# Mutants of an antibody Fv against a helix-turn-helix protein

The target is a helix-turn-helix domain-containing protein from Bacteroidota.

Target sequence: MNHLNRAVKEATGKPTTVHIAERIIGEAKALLHHTSWSTAEIAYSLGFEYPTYFNNFFKKHTGTTPLAFRKAT

Starting Fv, numbered sequentially along each chain: VH: EVQLVESGGGLVKPGGSLRLSCAASGFAFRTKAMHWVRQAPGKGLEWVSSITGLMQSAYYADSVKGRFTISRDNSGNSLFLQMNSLRVEDTAVYYCARQLVKIRRNGIIITLDNWGQGTLVTVSS VL: QSVLTQTPSASGTPGQRVTISCSGSRSNIGGSDVYWFQQFPGAAPQLLIYRNDKRPSGVPARFSGSKSDTSASLAISGLRSEDEAHYYCAAYDSSTKRQVFGGGTKVTVL

A model of the two together, with the target as the first chain:
């Protein structure tokens, strides 16, 4: 049951991972805008174990895929 | 091999200025957040400032806000700390450090995995 | 004044086990991973333990970390003279949005 993890998030107000996720997303957007690196190259440079984790992480936090974000900007 | 080499330390009077540099090699500098951490003689470690990679967002300890400015030159693989209005309590060895980030399904690892040798700043009358 | 509290010193004889404590709060150790650094005299700090209990390559198995609630611990088993150093804990603090350090523990080998 995952309610301990949920309780820690609620007790600290904003989970540590959310503060750090905001910084990672900012860097990801900068890489998408300022480089021609593939999404896999961006994922590895940001420390993601697999590119699919980055794609899902980015979509969860921004509402769009990394490639769609690059095309729109 | 990751290397970080600080320079620019020295003796300065209170109210003076110094600019510290950190030369980085052996890694993709422009994508890594970088930190300054200081250690007063005989004391522990104190976080001073950090800067993100491409966004170059800067963060400061309250004790140095308004006096210190962190910056980076990503094309020259260099990190800087401009220190103005120096005080005796700023006397310390100043280290630059690289932030390691690993992002896994079950968590995020963030730490300072590589440190330079440090450069001494002495603020004294 | 350090944000994380460590006792200033610990000692043991070769072969003994030494434990170093690090005390924090819900905004740091309670909500984020703990890191440990080793610093020899005249040298820069080096990463010893990351993510509470993981060792980087090259760190001997006799170093171990643990975390419970808002406290963390570093243990050195089979103490050796080369372990004489300062040891610092560190964590991210969500209330101040920055890295915080303990005051350090000097380990002396008798």
């Amino acid at each position: 049951m995952n309610h301990l993890n949920r309780a820690v998030k609620e007790a600290t107000g904003k989970p540590t991972t959310v503060h750090i996720a905001e910084r990672i997303i900012g860097e990801a957007k900068a890489l998408l805008h300022h480089t021609s690196w593939s999404t896999a190259e961006i994922a590895y440079s940001l420390g993601f174990e697999y590119p699919t984790y980055f794609n899902n992480f980015f979509k969860k936090h921004t509402g769009t895929t990394p490639l769609a974000f690059r095309k729109a900007t | 091999e990751v290397q970080l080499v600080e320079s620019g330390g020295g003796l300065v009077k209170p109210g003076g200025s110094l600019r510290l540099s950190c030369a980085a090699s052996g890694f993709a500098f422009r994508t890594k957040a970088m930190h300054w951490v200081r250690q007063a003689p005989g004391k522990g470690l104190e976080w001073v400032s950090s800067i993100t990679g491409l966004m170059q967002s800067a963060y400061y300890a309250d004790s140095v806000k308004g006096r210190f400015t962190i910056s980076r030159d990503n094309s020259g693989n260099s990190l800087f700390l401009q220190m103005n209005s120096l005080r005796v309590e700023d006397t310390a060895v100043y280290y630059c450090a690289r932030q390691l980030v690993k992002i896994r399904r079950n968590g995020i690892i963030i730490t300072l995995d590589n440190w330079g040798q440090g450069t001494l700043v002495t603020v004294s009358s | 004044q350090s944000v994380l509290t460590q006792t200033p010193s610990a000692s043991g004889t070769p072969g003994q086990r030494v434990t170093i404590s690090c005390s924090g709060s819900r905004s740091n150790i309670g909500g984020s991973d703990v890191y440990w650094f080793q610093q020899f005299p005249g040298a820069a700090p080096q990463l010893l333990i990351y993510r509470n209990d993981k060792r980087p390559s090259g760190v001997p198995a006799r170093f171990s970390g643990s975390k419970s609630d808002t406290s963390a611990s570093l243990a050195i088993s089979g103490l050796r003279s080369e372990d004489e150093a300062h040891y610092y804990c560190a964590a991210y603090d969500s209330s101040t949005k920055r890295q915080v350090f303990g005051g350090g523990t000097k380990v002396t080998v008798l």

No assay was run, and every structure and effect on binding described here is a model's prediction.

## VH L54R/I103K

Bearing VH L54R/I103K, the Fv was predicted to bind less strongly than the starting design. In CDR-H2, VH L54 had rested against the target's helical A30 and L31, its backbone hydrogen-bonded to E27. In CDR-H3, VH I103 had met the target's I24, G47 and F48 and paired its backbone with G47 and E49. The mutant could not be placed reliably. Both replacements put charge into nonpolar contacts, so either could have been responsible.

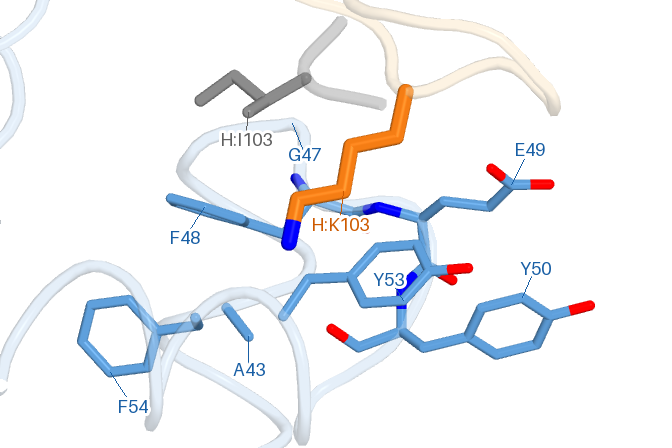
VH I103K laid onto the earlier pose near the target's G47, F48 and E49, with the old side chain gray, the new one orange and target residues blue. Here and below, any dashes link polar atoms that lie close in one sampled model; the text goes by what most predictions agree on, which may be fewer bonds.

## VH R105F with VL K97R

The VH R105F and VL K97R mutant was modelled as a looser binder than the starting design. VH R105 had touched and hydrogen-bonded to the target's Y53, while VL K97, in CDR-L3, lay along H19 and made a backbone hydrogen bond to R23. Phenylalanine cannot supply the bond to Y53, but with no trustworthy pose, neither replacement could be singled out.

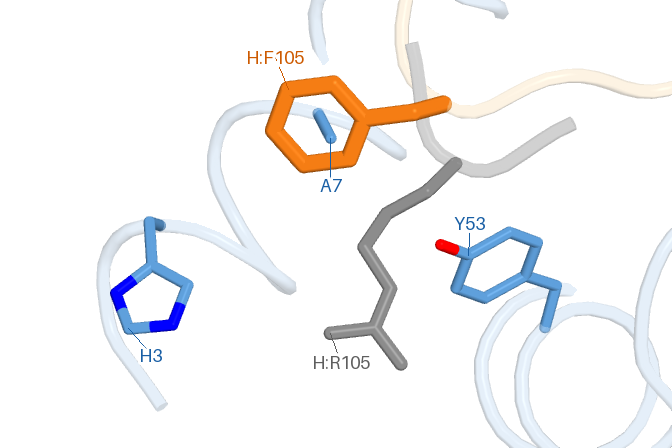
VH R105F with the target's H3, A7 and Y53.

## VH M55I with VL S94N

Combining VH M55I and VL S94N gave a binder computed to be about equivalent to the starting design. VH I55 kept methionine's contacts with the target's G26 and E27 but no longer reached A30, and VH I108 lost the target's I20. VL N94 touched the target's P15 and hydrogen-bonded to T16, which serine had only grazed. Gains and losses may have cancelled, and neither replacement was kept.

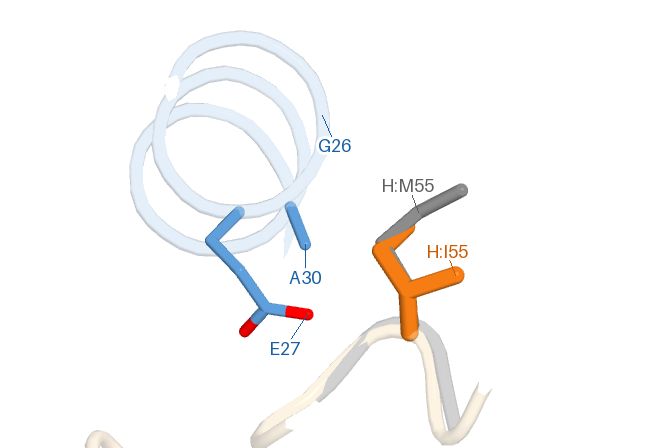
VH M55I beside the target's G26, E27 and A30.

## VH Q99E with VL Y92W

Against the starting design, VH Q99E with VL Y92W was predicted to make a far better binder. VH Q99, in CDR-H3, had lacked a steady partner, whereas glutamate formed a salt bridge with the target's R23, although VH Y59 lost its contact with that arginine. The larger ring of VL W92 extended tyrosine's contact with the target's T16 to H19, nearly a helical turn away. Charge pairing and broader packing could both have helped, and the pair was carried forward in the best design so far.

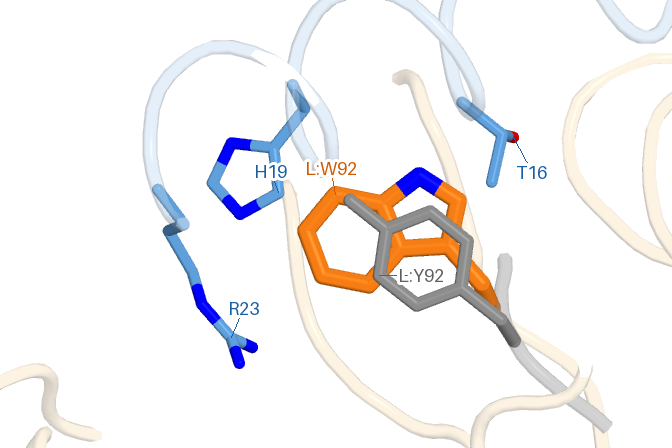
VL Y92W with the target's T16, H19 and R23.

## VH G53T with VL G31E

The VH G53T and VL G31E mutant was expected to bind less tightly than the best design so far. VH T53, like glycine, only brushed the target's E27, while VL E31, in CDR-L1, traded a faint contact with T16 for one with P15. The pose shifted, and VH L54 and M55 lost their backbone hydrogen bonds to the target's E27. Replacing either glycine may have disturbed the loops' fit.

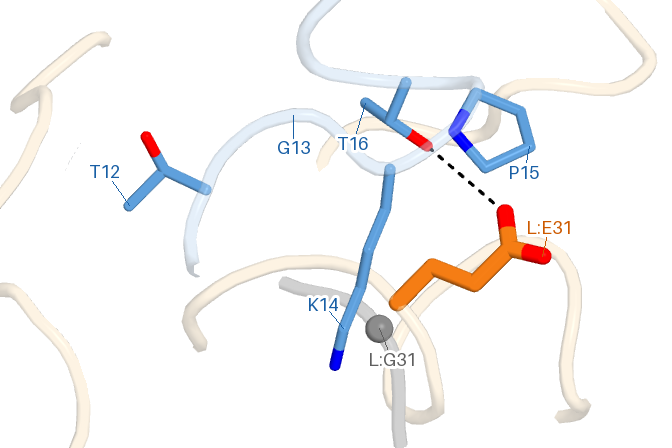
VL G31E near the target's K14, P15 and T16.

## VH T31W

Bearing VH T31W, the Fv was predicted to bind far less strongly than the best design so far. This CDR-H1 threonine had sat against the target's loop residue W37, and tryptophan kept that contact while adding L31. The contacts do not explain the loss, though so large a ring may be hard to accommodate here.

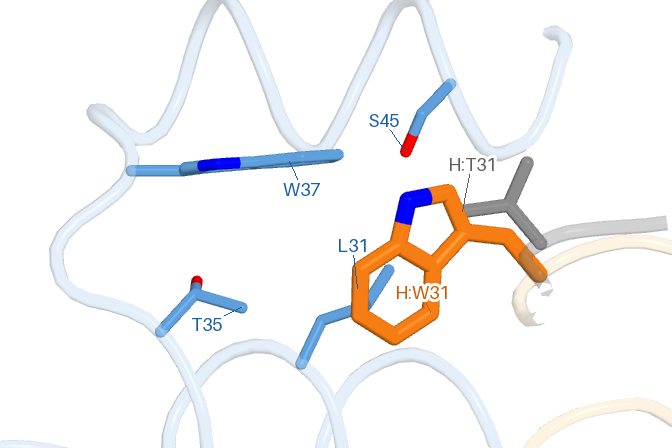
VH T31W among the target's L31, T35, W37 and S45.

## VH E99W/R104H

VH E99W/R104H was modelled as a far looser binder than the best design so far, and no dependable pose emerged. VH R104 had only skimmed the target's E49 and Y53, whereas VH E99 had held the salt bridge to R23. Exchanging that carboxylate for a bulky neutral ring seems the likelier cause, although it was not tested alone.

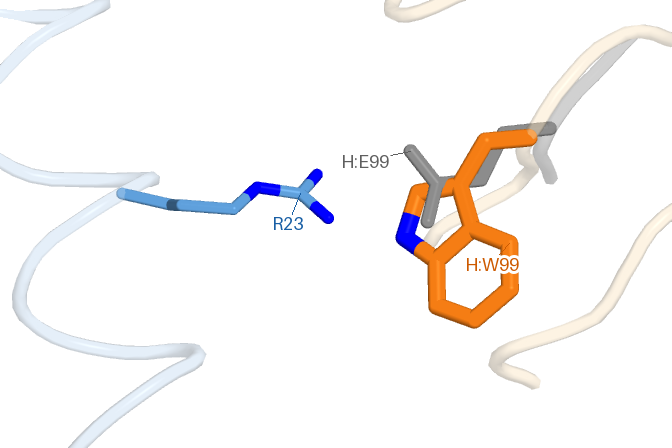
VH E99W laid onto the earlier pose beside the target's R23.

## VH G53N with VL W92T

The mutant with VH G53N and VL W92T was computed to be a weaker binder than the best design so far. VH N53 made fuller contact with the target's E27 than glycine had, but VL T92 held nothing steadily where tryptophan had covered T16 and H19. Losing the ring plausibly mattered. However, the pose shifted, as with VH G53T, so the glycine may have mattered too.

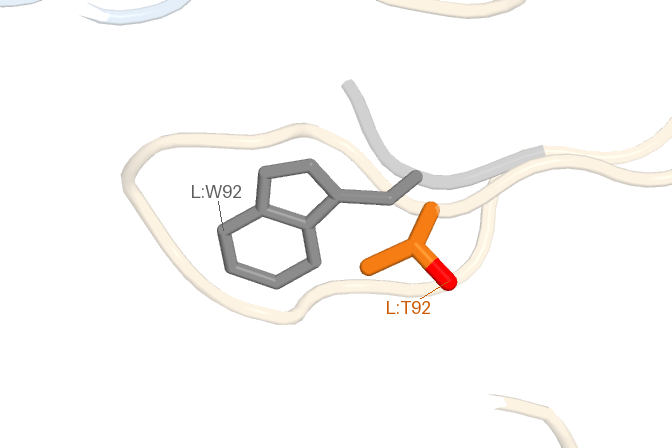
VL W92T, with the old binder laid onto the new pose.

## VH L54I

Against the best design so far, VH L54I was predicted to improve binding, and it was carried forward. Isoleucine retained the backbone hydrogen bond to the target's E27 and the nonpolar contacts with A30 and L31. Elsewhere, VH R104 settled against the target's E49. The altered branching may fit the helix better, but such similar contacts leave the reason uncertain.

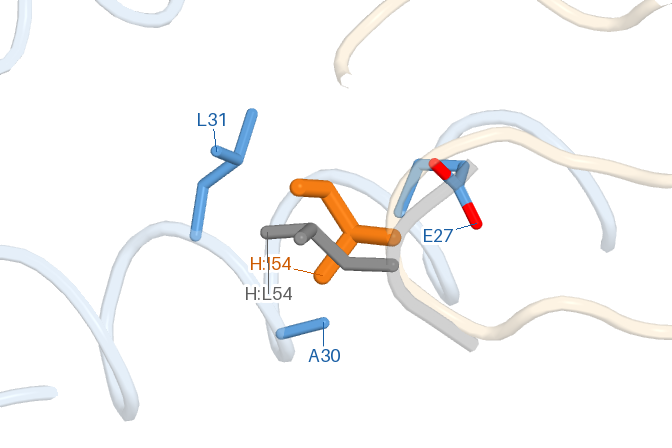
VH L54I against the target's E27, A30 and L31.

## VL S32R

The VL S32R mutant was expected to bind far less tightly than the best design so far. This CDR-L1 serine had lain against the target's T16, whereas arginine merely grazed T17, and VL W92 lost T16 as well. The long, charged side chain probably did not fit this close approach to the helix.

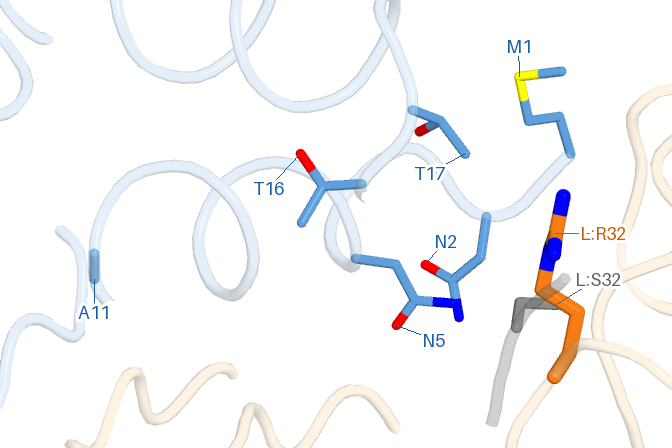
VL S32R near the target's T16 and T17.

## VH A33Y

Bearing VH A33Y, the Fv was predicted to bind less strongly than the best design so far. In CDR-H1, alanine had only just reached the target's R23, while tyrosine contacted R23 and hydrogen-bonded to E27. The pose moved, however. VH I103 gained the target's I24, but VH T52 lost its hydrogen bond to E27, VH M55 its packing there, and VH I108 its contact with A11. The ring apparently displaced better interactions than it supplied.

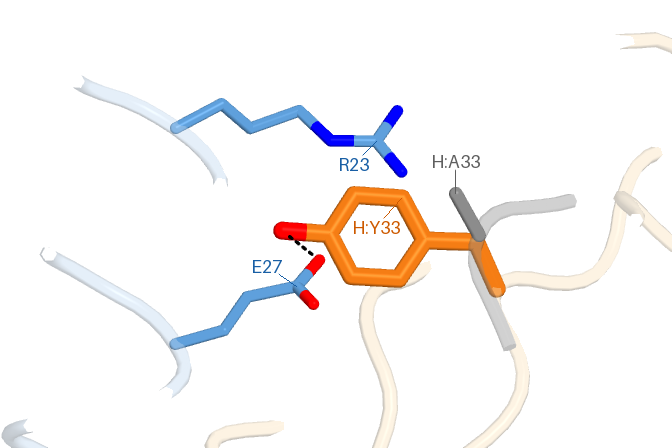
VH A33Y with the target's R23 and E27.

## VH T31G/I103F

VH T31G/I103F was modelled as a looser binder than the best design so far. VH G31 gave up threonine's contact with the target's W37 and scarcely reached S45. VH F103 preserved the backbone pairing with the target's G47 and E49 and spread from F48 onto A7, I24, G47 and F57. Elsewhere, VL S94 gained the target's T16 and VH R104 lost E49. Either the missing threonine or the ring's bulk could explain the result.

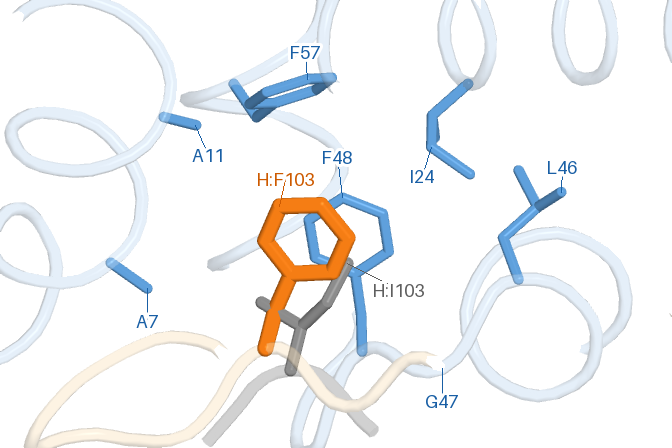
VH I103F among the target's A7, I24, G47, F48 and F57.

## VH K102S

VH K102S gave a binder computed to be weaker than the best design so far. At this CDR-H3 position, lysine and serine alike made only glancing contact with the target's G47, so the contacts offer no explanation. Lysine may contribute through its charge or by supporting the loop.

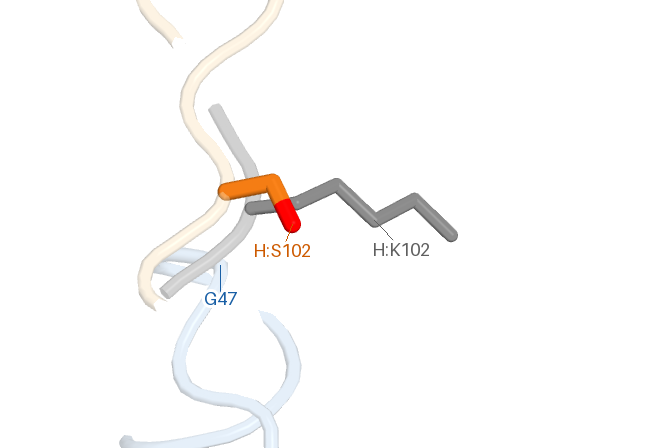
VH K102S beside the target's G47.

## VH I54R/G107F

Against the best design so far, VH I54R/G107F was predicted to make a far poorer binder, with no reliable placement on the target. VH G107, in CDR-H3, had no steady contact, though phenylalanine could have strained the loop. Arginine at VH 54 again removed the nonpolar partner of the target's A30 and L31, making it a recurring but unisolated suspect.

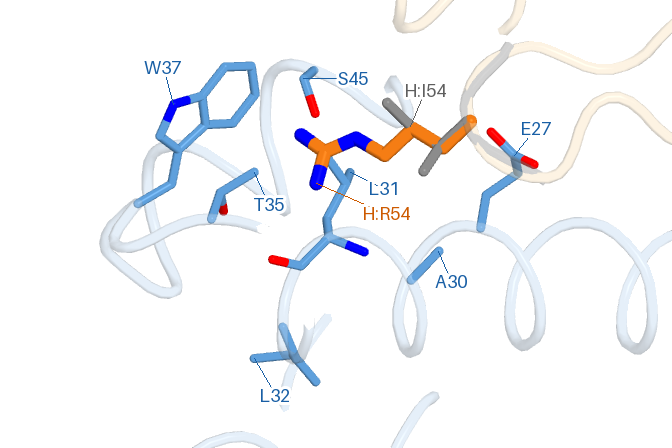
VH I54R laid onto the earlier pose near the target's E27, A30, L31 and W37.

## VH M55V/R104T

The VH M55V/R104T mutant was expected to bind more tightly than the best design so far, and both replacements were kept. VH V55 retained the packing and backbone hydrogen bond to the target's E27 but gave up G26 and A30. VH T104 only brushed the target's E49 and Y53, where arginine had leaned on E49. The reduced contacts do not explain the gain; shorter, β-branched side chains may have steadied the loops.

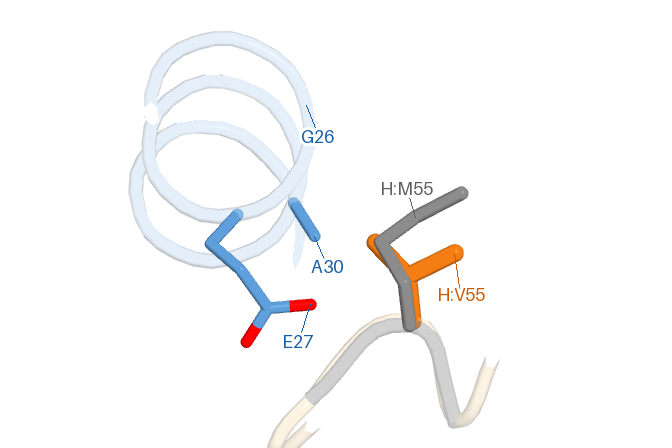
VH M55V beside the target's G26, E27 and A30.

## VH I54M/I103L

Bearing VH I54M/I103L, the Fv was predicted to bind about as strongly as the best design so far, and the pair was not kept. VH M54 reproduced isoleucine's contacts. VH L103 kept the backbone pairing and the target's F48, exchanging packing against G47 for A7 and I24. VH R105 gained a backbone bond to the target's R6 and VH I108 reached A7, but VL R51 came near the like-charged R6 and VH G53 lost its bond to E27. Both positions seemed to tolerate another nonpolar, nonaromatic side chain.

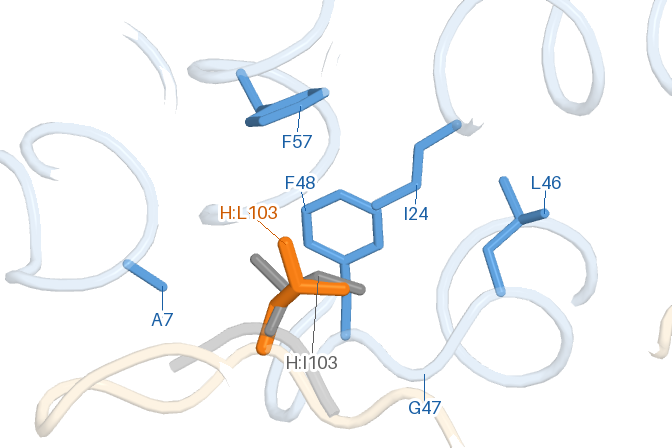
VH I103L among the target's A7, I24, G47 and F48.

## VL S32N

VL S32N was modelled as about as tight a binder as the best design so far, and serine was retained. Asparagine replaced serine's packing against the target's T16 with a hydrogen bond. Unlike arginine, a compact neutral side chain appeared to fit.

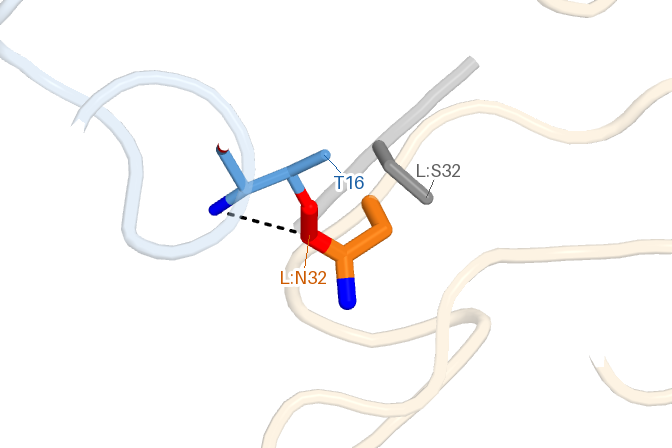
VL S32N beside the target's T16.

## What the predictions favor

The best design overall carried VH L54I/M55V/Q99E/R104T and VL Y92W. It had a confidently modelled interface and was predicted to bind far better than the starting design.

Final Fv: VH: EVQLVESGGGLVKPGGSLRLSCAASGFAFRTKAMHWVRQAPGKGLEWVSSITGIVQSAYYADSVKGRFTISRDNSGNSLFLQMNSLRVEDTAVYYCARELVKITRNGIIITLDNWGQGTLVTVSS VL: QSVLTQTPSASGTPGQRVTISCSGSRSNIGGSDVYWFQQFPGAAPQLLIYRNDKRPSGVPARFSGSKSDTSASLAISGLRSEDEAHYYCAAWDSSTKRQVFGGGTKVTVL

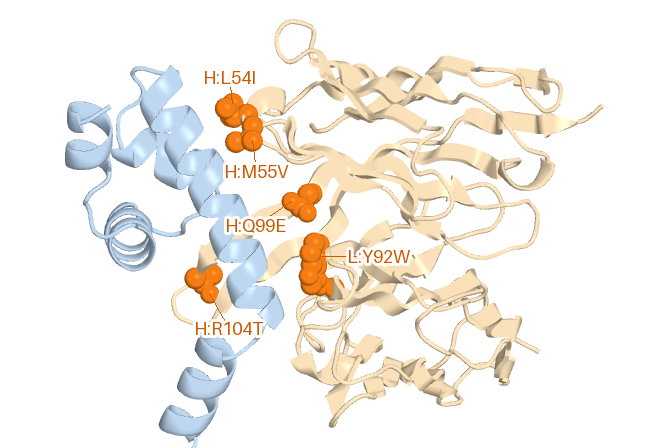
The final complex, with the target pale blue, the Fv pale orange and side chains that differ from the start as orange spheres.

Along the target's helix, the predictions favor an acid at VH 99 facing R23 and a large aromatic at VL 92 covering T16, H19 and I20, although these arrived together. VL 32 suits a small neutral residue against the target's T16, while VL K97 and VH I110 meet H19 and I20, respectively. VH residues 52 to 55 hydrogen-bond to the target's E27, mostly through backbone, with glycine favored at VH 53, isoleucine at VH 54 against A30 and L31, and valine at VH 55 in combination with VH T104.

At the target's loops, the models favor threonine at VH 31 beside W37, and an aliphatic residue at VH 103 against F48, its backbone paired with G47 and E49. They also prefer lysine to serine at VH 102.

The predictions argue against large side chains at VH 31, VH 33 and VL 32 and, less certainly, against positive charge at VH 54 or VH 103 and the replacement of loop glycines. Added contacts often brought no predicted gain, particularly when the hydrogen bonds to the target's E27 were disturbed.